Client: What surface of the target does the binder cover? The target is a DUF5318 family protein from Corynebacterium, possibly just one domain, and the binder is a 78-residue minibinder.

Target: MRSSAYVVETNCPQIITLPRPGTIGRVFAYSREVSHEWRRRMTLKDFRKGRVRPEDVCDADFLLRAAADHHGTVTPRACPICSEPMREVSWIYGDNLGRRSGTARSEEEIDRIVSEVGPVTVHVVEVCGHCRWNHLLKEVTAVPVV

Starting binder: MSEEFREFFRRAMRLLDEDQDELRELLREHGLEELTVDDVREVFRMLERGPEPGETPEDIMGDFLSLLYARLIERRAQ

Computed backbone of the complex, before any changes:
């Protein structure tokens, strides 16, 4: 199913542009996306067929759950295991980040960091706070739009 | 920040100086046994340079969380 025309009409670099409250004036875009949606689908297929136990996929670390709670945003997609709401949390990486590399950041923080230091790598992870399902959704580069 | 994480942060800070065996147990209790006492010490040392102007206690705890998690991931990749 297509998302809104606004998202589809945004061109290169690929801008993730569905407006959310607080994203007005965003000055970065995502590029070079590597999606892990295929791996997510295969894991869930194995789960449905009983090849993988819940404890094997619902193993979000204490620190990952804390990061999702503190830095994450609520996602409209329900947990594929327990149907509860989930959060997405973004992790940033880059040689230009020094101590900030490997840290969890909100979109607003990424906006400021990219404006300051240029492109950074972002890993987006979904986390269920209820059953501890977690999965890497994608790896992207956040780049300045201007 | 969850109250569970705030309590973990406070206990880790206290136990680092008072009882390193209990700190190891705290790490094990939270599934963080790949981390060492030295990992926790180093993260606190990085934070002891003092808060940046305008940093709140929440910001410091967020930094602790992120730095500690980065070390956990490094340990698991070895």
């Amino acid at each position: 199913m297509r998302s809104s025309a606004y998202v589809v009409e945004t061109n290169c670099p690929q801008i993730i542009t569905l407006p959310r409250p607080g994203t007005i004036g965003r000055v970065f875009a995502y590029s070079r996306e590597v999606s892990h949606e295929w791996r997510r689908r295969m894991t869930l297929k194995d789960f449905r067929k009983g090849r993988v136990r819940p404890e094997d996929v619902c193993d979000a670390d204490f620190l990952l759950r804390a990061a999702a709670d503190h830095h994450g945003t609520v996602t409209p997609r329900a947990c594929p295991i327990c149907s509860e709401p989930m959060r997405e949390v973004s992790w940033i990486y880059g040689d230009n980040l020094g101590r900030r590399s490997g840290t969890a950041r909100s979109e607003e923080e990424i906006d400021r960091i990219v404006s300051e230091v240029g492109p950074v790598t972002v890993h987006v992870v979904e986390v269920c706070g209820h059953c501890r399902w977690n999965h890497l959704l994608k790896e992207v580069t956040a780049v300045p739009v201007v | 920040m969850s109250e569970e994480f705030r309590e973990f942060f406070r206990r880790a800070m206290r136990l680092l100086d008072e009882d390193q065996d209990e700190l190891r147990e705290l790490l094990r209790e939270h599934g963080l046994e790949e981390l060492t006492v030295d990992d926790v010490r180093e993260v606190f040392r990085m934070l002891e340079r003092g808060p940046e102007p305008g940093e709140t206690p929440e910001d410091i705890m967020g930094d602790f969380l992120s730095l500690l998690y980065a070390r956990l991931i490094e340990r698991r990749a070895q």

Consultant: It covers a largely nonpolar helical patch, target F62, L63, L64, A66 and A67, flanked by D61, D69 and H70. It also reaches strand residues W91, T103 and A104, and R99 in a loop. All structures and binding outcomes here are computed, and none is measured.

Client: What are the binder substitutions F5I and H30V likely to do to binding?

Consultant: Likely diminish it greatly. F5 in helix 1 and H30 in helix 2 both lie against target F62, and F5 also touches A66. Losing both rings may leave F62 poorly covered, but the candidate has no reliable placement to inspect. The start remains the working design.

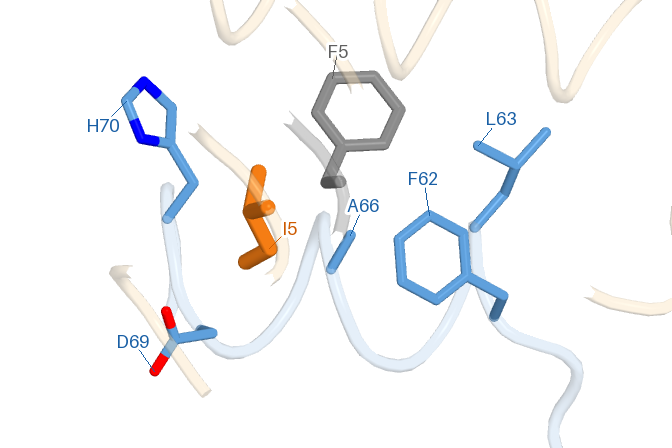
F5I near target F62 and A66, with the old side chain gray, the new one orange and target residues blue. The close-ups each come from a single predicted structure, whose polar contacts are dashed; the text goes by what most predictions agree on, which may be fewer bonds.

Client: If a candidate with L32F and L65I were made, would it lose grip on the target?

Consultant: Yes, its grip is predicted to loosen, so both are dropped. Binder L32, in a loop, rests on target L63, while L65 in helix 4 covers target A66 and A67. Extra bulk or altered branching might fit badly, but the model cannot dock this candidate with confidence.

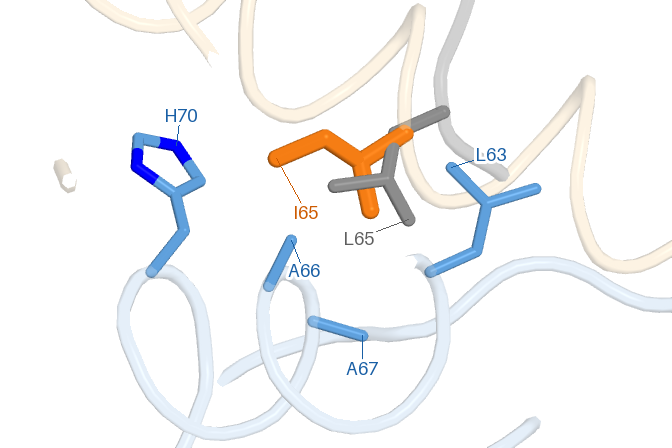
L65I beside target L63, A66, A67 and H70.

Client: Could H30N with L65M cost the binder some grip?

Consultant: Yes, the predicted grip loosens, and neither stays. Asparagine puts a small amide where a ring meets target F62, and methionine offers the target's two alanines a more flexible chain. Either could hurt, and the new contacts are too uncertain to tell.

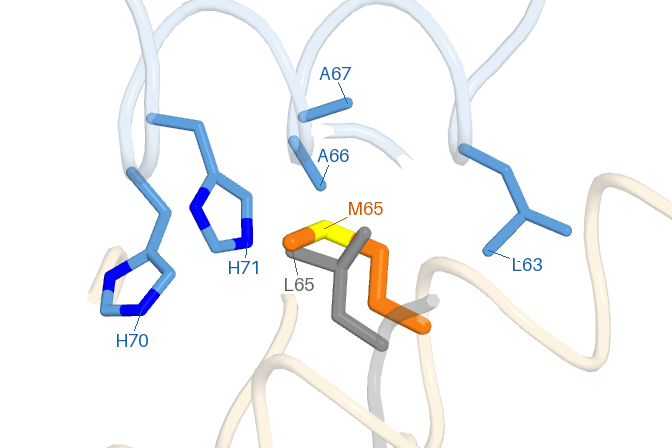
L65M near target A66, A67, H70 and H71.

Client: Is L65I with R76Y affinity-enhancing, affinity-reducing or neutral?

Consultant: Affinity-enhancing, by prediction, and it becomes the working design. Binder I65 keeps target A66 and A67 and adds H70. Farther along helix 4, Y76 gives up arginine's salt bridge to target D61, instead lying against target M1 and R2 and hydrogen bonding to their backbone. This pair alone cannot show which helps.

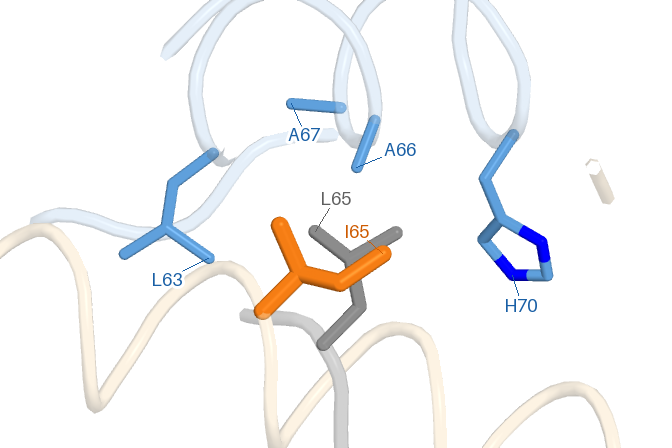
L65I with target L63, A66, A67 and H70.

Client: Characterise the binding outcome of H30N with Y69L.

Consultant: Severely impaired binding is predicted, so the working design stands. Binder Y69, in helix 4, spans target D61, L63, L64 and W91, which leucine is probably too short to do. The ring against target F62 goes too, and no trustworthy pose emerges to separate the effects.

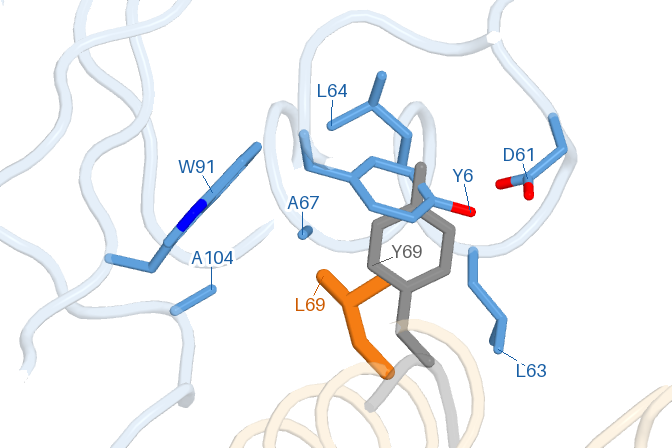
Y69L among target D61, L63, L64 and W91.

Client: What's Y76R likely to do to binding?

Consultant: Likely enhance it, and it is carried forward. Tyrosine's contacts with target M1 and R2 give way to the restored salt bridge with D61, so charge pairing seems more valuable here. The working design is now the start plus L65I, which points to isoleucine as the source of the earlier gain, and to L32F as the trouble when those two are paired.

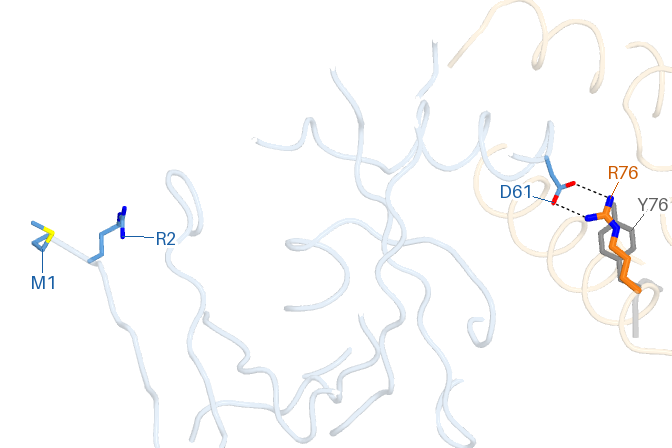
Y76R beside target M1, R2 and D61.

Client: Would a candidate with S66L and Y69I lose grip?

Consultant: Yes, its predicted grip loosens sharply, and it is set aside. Binder S66, in helix 4, touches target T103 and hydrogen bonds to the A104 backbone, while Y69 adds a hydrogen bond to target D61 to its packing. Neither new side chain can make such bonds, a plausible cause, though the candidate's placement is unreliable.

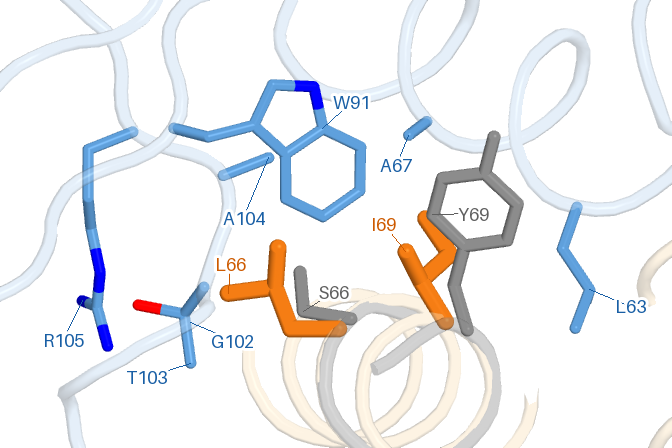
Y69I and S66L laid onto the earlier design's pose, near target L63, W91, T103 and A104.

Client: Could E4T with L72I cost some grip?

Consultant: Yes, a great deal in the prediction, so both are left behind. Binder E4, in helix 1, lies against target F62, which threonine only grazes. Position 72 in helix 4 goes from brushing target D61 to brushing L63. Binder Y69 loses its bond to D61, while binder E52 gains target R99. These shifts seem small for such a loss, and two beta-branched residues may also strain the helices.

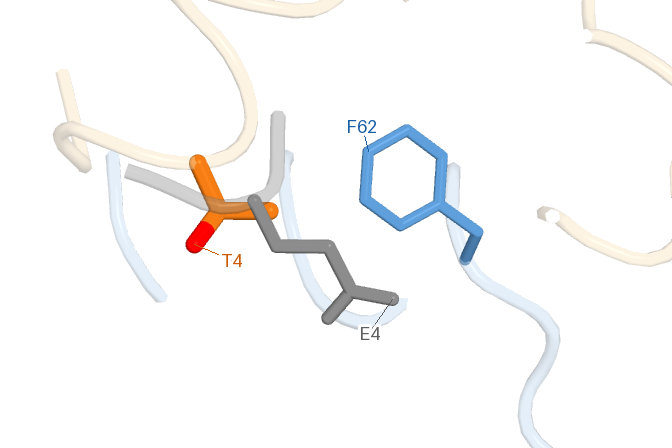
E4T next to target F62.

Client: How would you classify M1T with Y69I?

Consultant: Strongly affinity-reducing, as modelled, and neither is kept. Binder M1 rests on target H70, whereas threonine merely skims target D69. Isoleucine at 69 retains target L63 and W91 but loses L64 and D61, hydrogen bond included. That suggests tyrosine's reach matters, although M1T may share the blame.

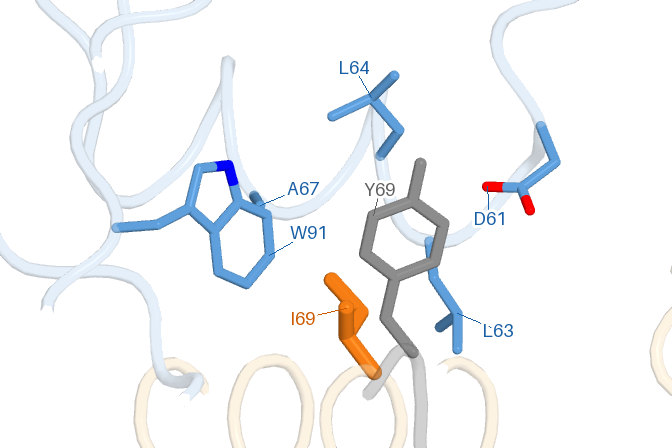
Y69I with target D61, L63, L64 and W91.

Client: Characterise the outcome of D38E with G50Q.

Consultant: Essentially unchanged predicted binding, so the working design stays. Neither binder position, 38 in helix 3 or 50 in a loop, has a lasting target contact before or after. Binder D63 loses its salt bridge to target R105, and I65 its contact with target H70, at no evident cost.

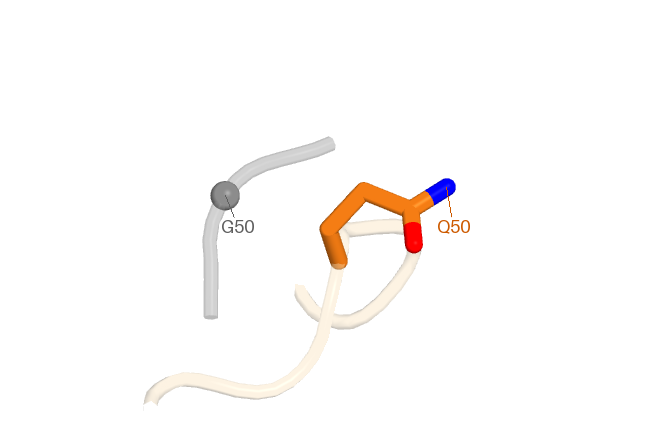
G50Q, with the old binder laid onto the new pose and no target residue near enough to draw.

Client: What's H30K likely to do?

Consultant: Likely diminish binding, so histidine stays. Lysine still touches target F62, but a flexible, charged chain probably suits that aromatic face less than a ring does, which also fits the valine and asparagine candidates. Binder Y69 loses its hydrogen bond to target D61 as well.

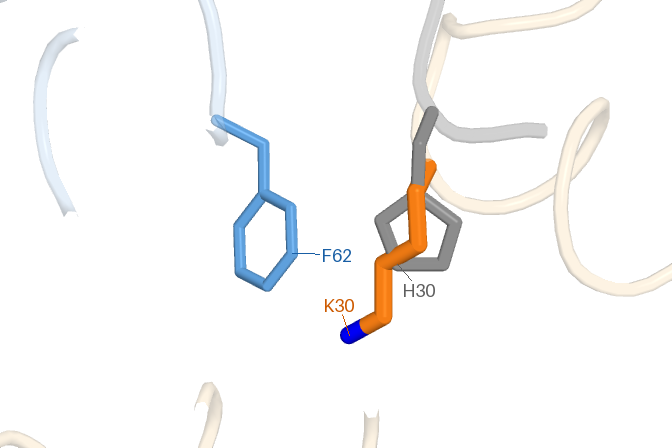
H30K against target F62.

Client: Would a candidate with E4H and S66D lose grip?

Consultant: Yes, its grip is expected to loosen greatly, and both are discarded. Histidine at 4 hardly reaches target F62. Aspartate at 66 keeps target T103 but trades serine's bond to the A104 backbone for one to H71, and the salt bridge from binder D63 to target R105 disappears. A small, neutral hydroxyl may suit this strand better, though the substitution is not isolated.

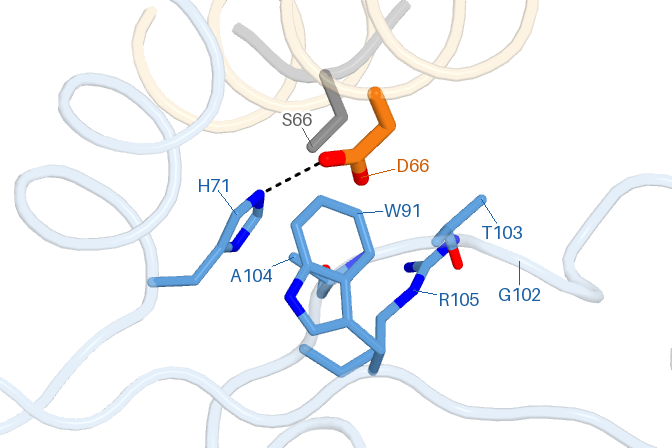
S66D near target H71, T103, A104 and R105.

Client: Could G50Q with A70N cost some grip?

Consultant: No, the predicted grip tightens, and both enter the working design. Binder A70, in helix 4, only brushes target G102, whereas asparagine lies against target Y93 and hydrogen bonds to it. Q50 still has no steady contact. The pose shifts, bringing binder S66 against target W91 with a backbone hydrogen bond, and binder R49 against target R99. Binder I65 leaves target H70, and Y69 loses its bond to D61. A70N looks the likelier cause, but it is never tested alone.

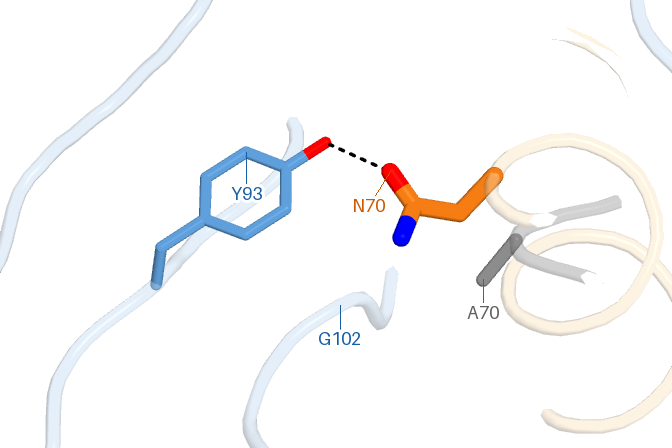
A70N with target Y93 and G102.

Client: How would you classify E4D with F8H?

Consultant: About neutral in predicted affinity, so neither is adopted. The shorter aspartate loses target F62, while histidine at 8, also in helix 1, keeps a ring against it. Binder F5 gains target L63, and M46 and L47 replace R49 against target R99. Those gains may compensate, or E4's contact may simply be dispensable.

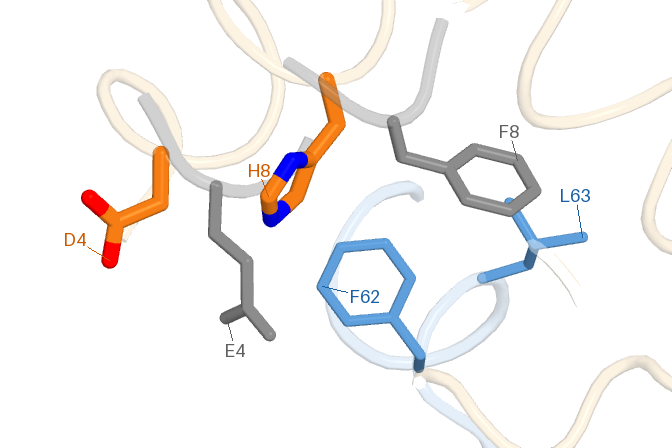
F8H and E4D beside target F62 and L63.

Client: Characterise the outcome of E58D with L67F.

Consultant: Impaired binding is predicted, and the working design holds. In helix 4, binder 58 keeps its backbone hydrogen bond to target H70 and adds packing. Leucine at 67 covers target G102 and T103, but phenylalanine keeps only T103. Binder S66 loses target W91, and G62 its backbone bond to target H71, although Y69 regains its bond to D61. The bulkier ring may be nudging the helix away.

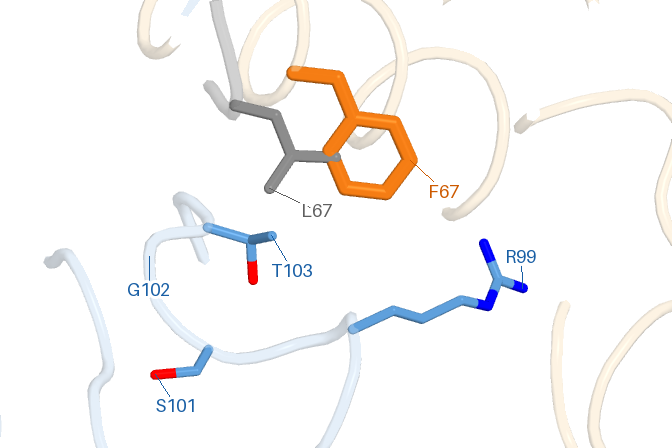
L67F near target G102 and T103.

Client: What are S66L and Y69M likely to do?

Consultant: Likely diminish binding greatly, so both are dropped. Leucine at 66 touches target H71, T103 and A104, but loses W91 and both hydrogen bonds. Methionine at 69 keeps target L63 and W91 while losing D61 and L64. Binder contacts with target R99 and R105, and L67's with T103, also go, against a new salt bridge from binder E4 to target R65. Nonpolar character alone seems insufficient for this pair.

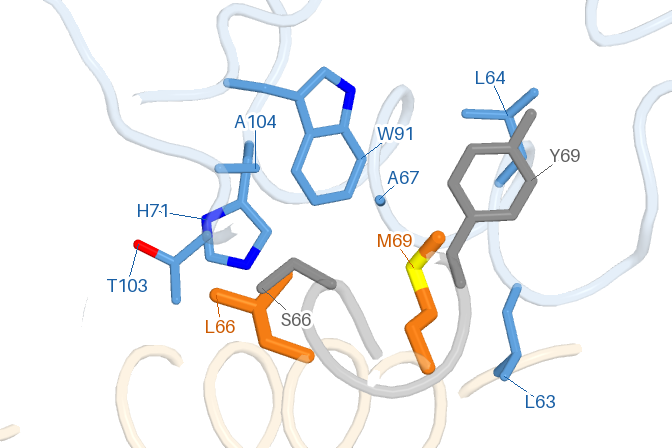
S66L and Y69M among target L63, L64, W91, T103 and A104.

Client: Would a candidate with Q20E and I65L lose grip?

Consultant: No, its predicted grip tightens, and both are kept. Binder 20, in helix 2, has no steady target contact either way. Leucine at 65 keeps target A66 and A67 and adds L63, which binder F5 now touches too. Binder M46 and L47 replace R49 against target R99, and E58 loses its bond to H70. Leucine may suit the shifted pose better than isoleucine, but Q20E could contribute.

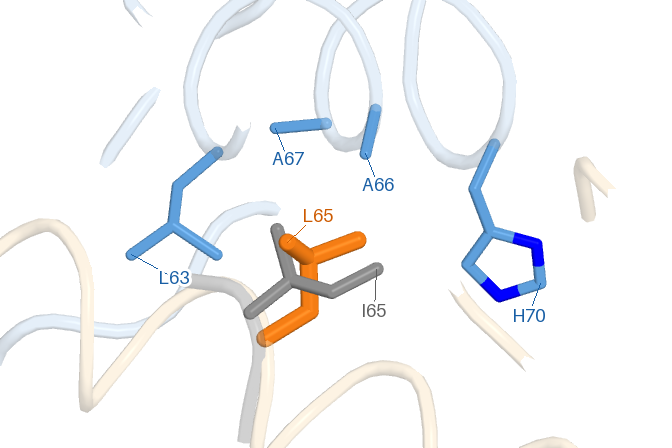
I65L with target L63, A66, A67 and H70.

Client: Which design is best overall?

Consultant: That one, with a confidently modelled interface and far better predicted binding than the start. Its net substitutions are Q20E, G50Q and A70N, and here Q50 does touch target R99, with a backbone hydrogen bond.

Final binder: MSEEFREFFRRAMRLLDEDEDELRELLREHGLEELTVDDVREVFRMLERQPEPGETPEDIMGDFLSLLYNRLIERRAQ

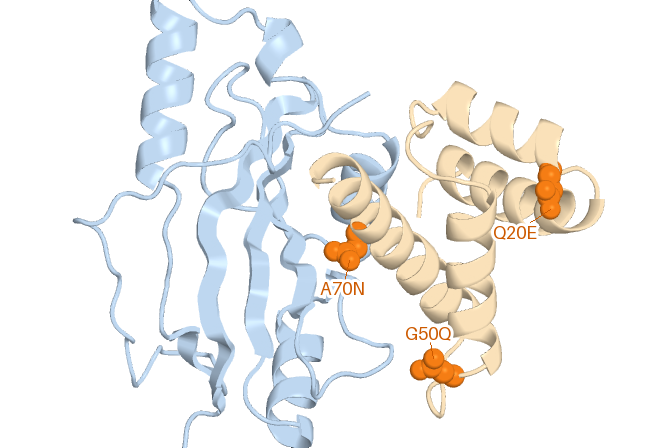
The final complex, with the target pale blue, the binder pale orange and side chains that differ from the start as orange spheres.

Client: What does this target want from a binder?

Consultant: The predictions favor rings around target F62, from binder F5, H30 and position 8, and aliphatic cover for target L63, A66 and A67, from L32, L68 and either leucine or isoleucine at 65, depending on the pose. Along helix 4 they favor serine at 66 against the target's strands, leucine at 67, tyrosine at 69 spanning target D61, L63, L64 and W91, asparagine at 70 for target Y93, and arginine at 76 for target D61. Binder E55 and D63 complement target R99, with D63 also reaching R105.

They argue against lysine at 30 and tyrosine at 76. With less certainty, since these substitutions come in pairs, they also disfavor phenylalanine at 32 or 67, larger side chains at 66, and aliphatic replacements for the tyrosine at 69.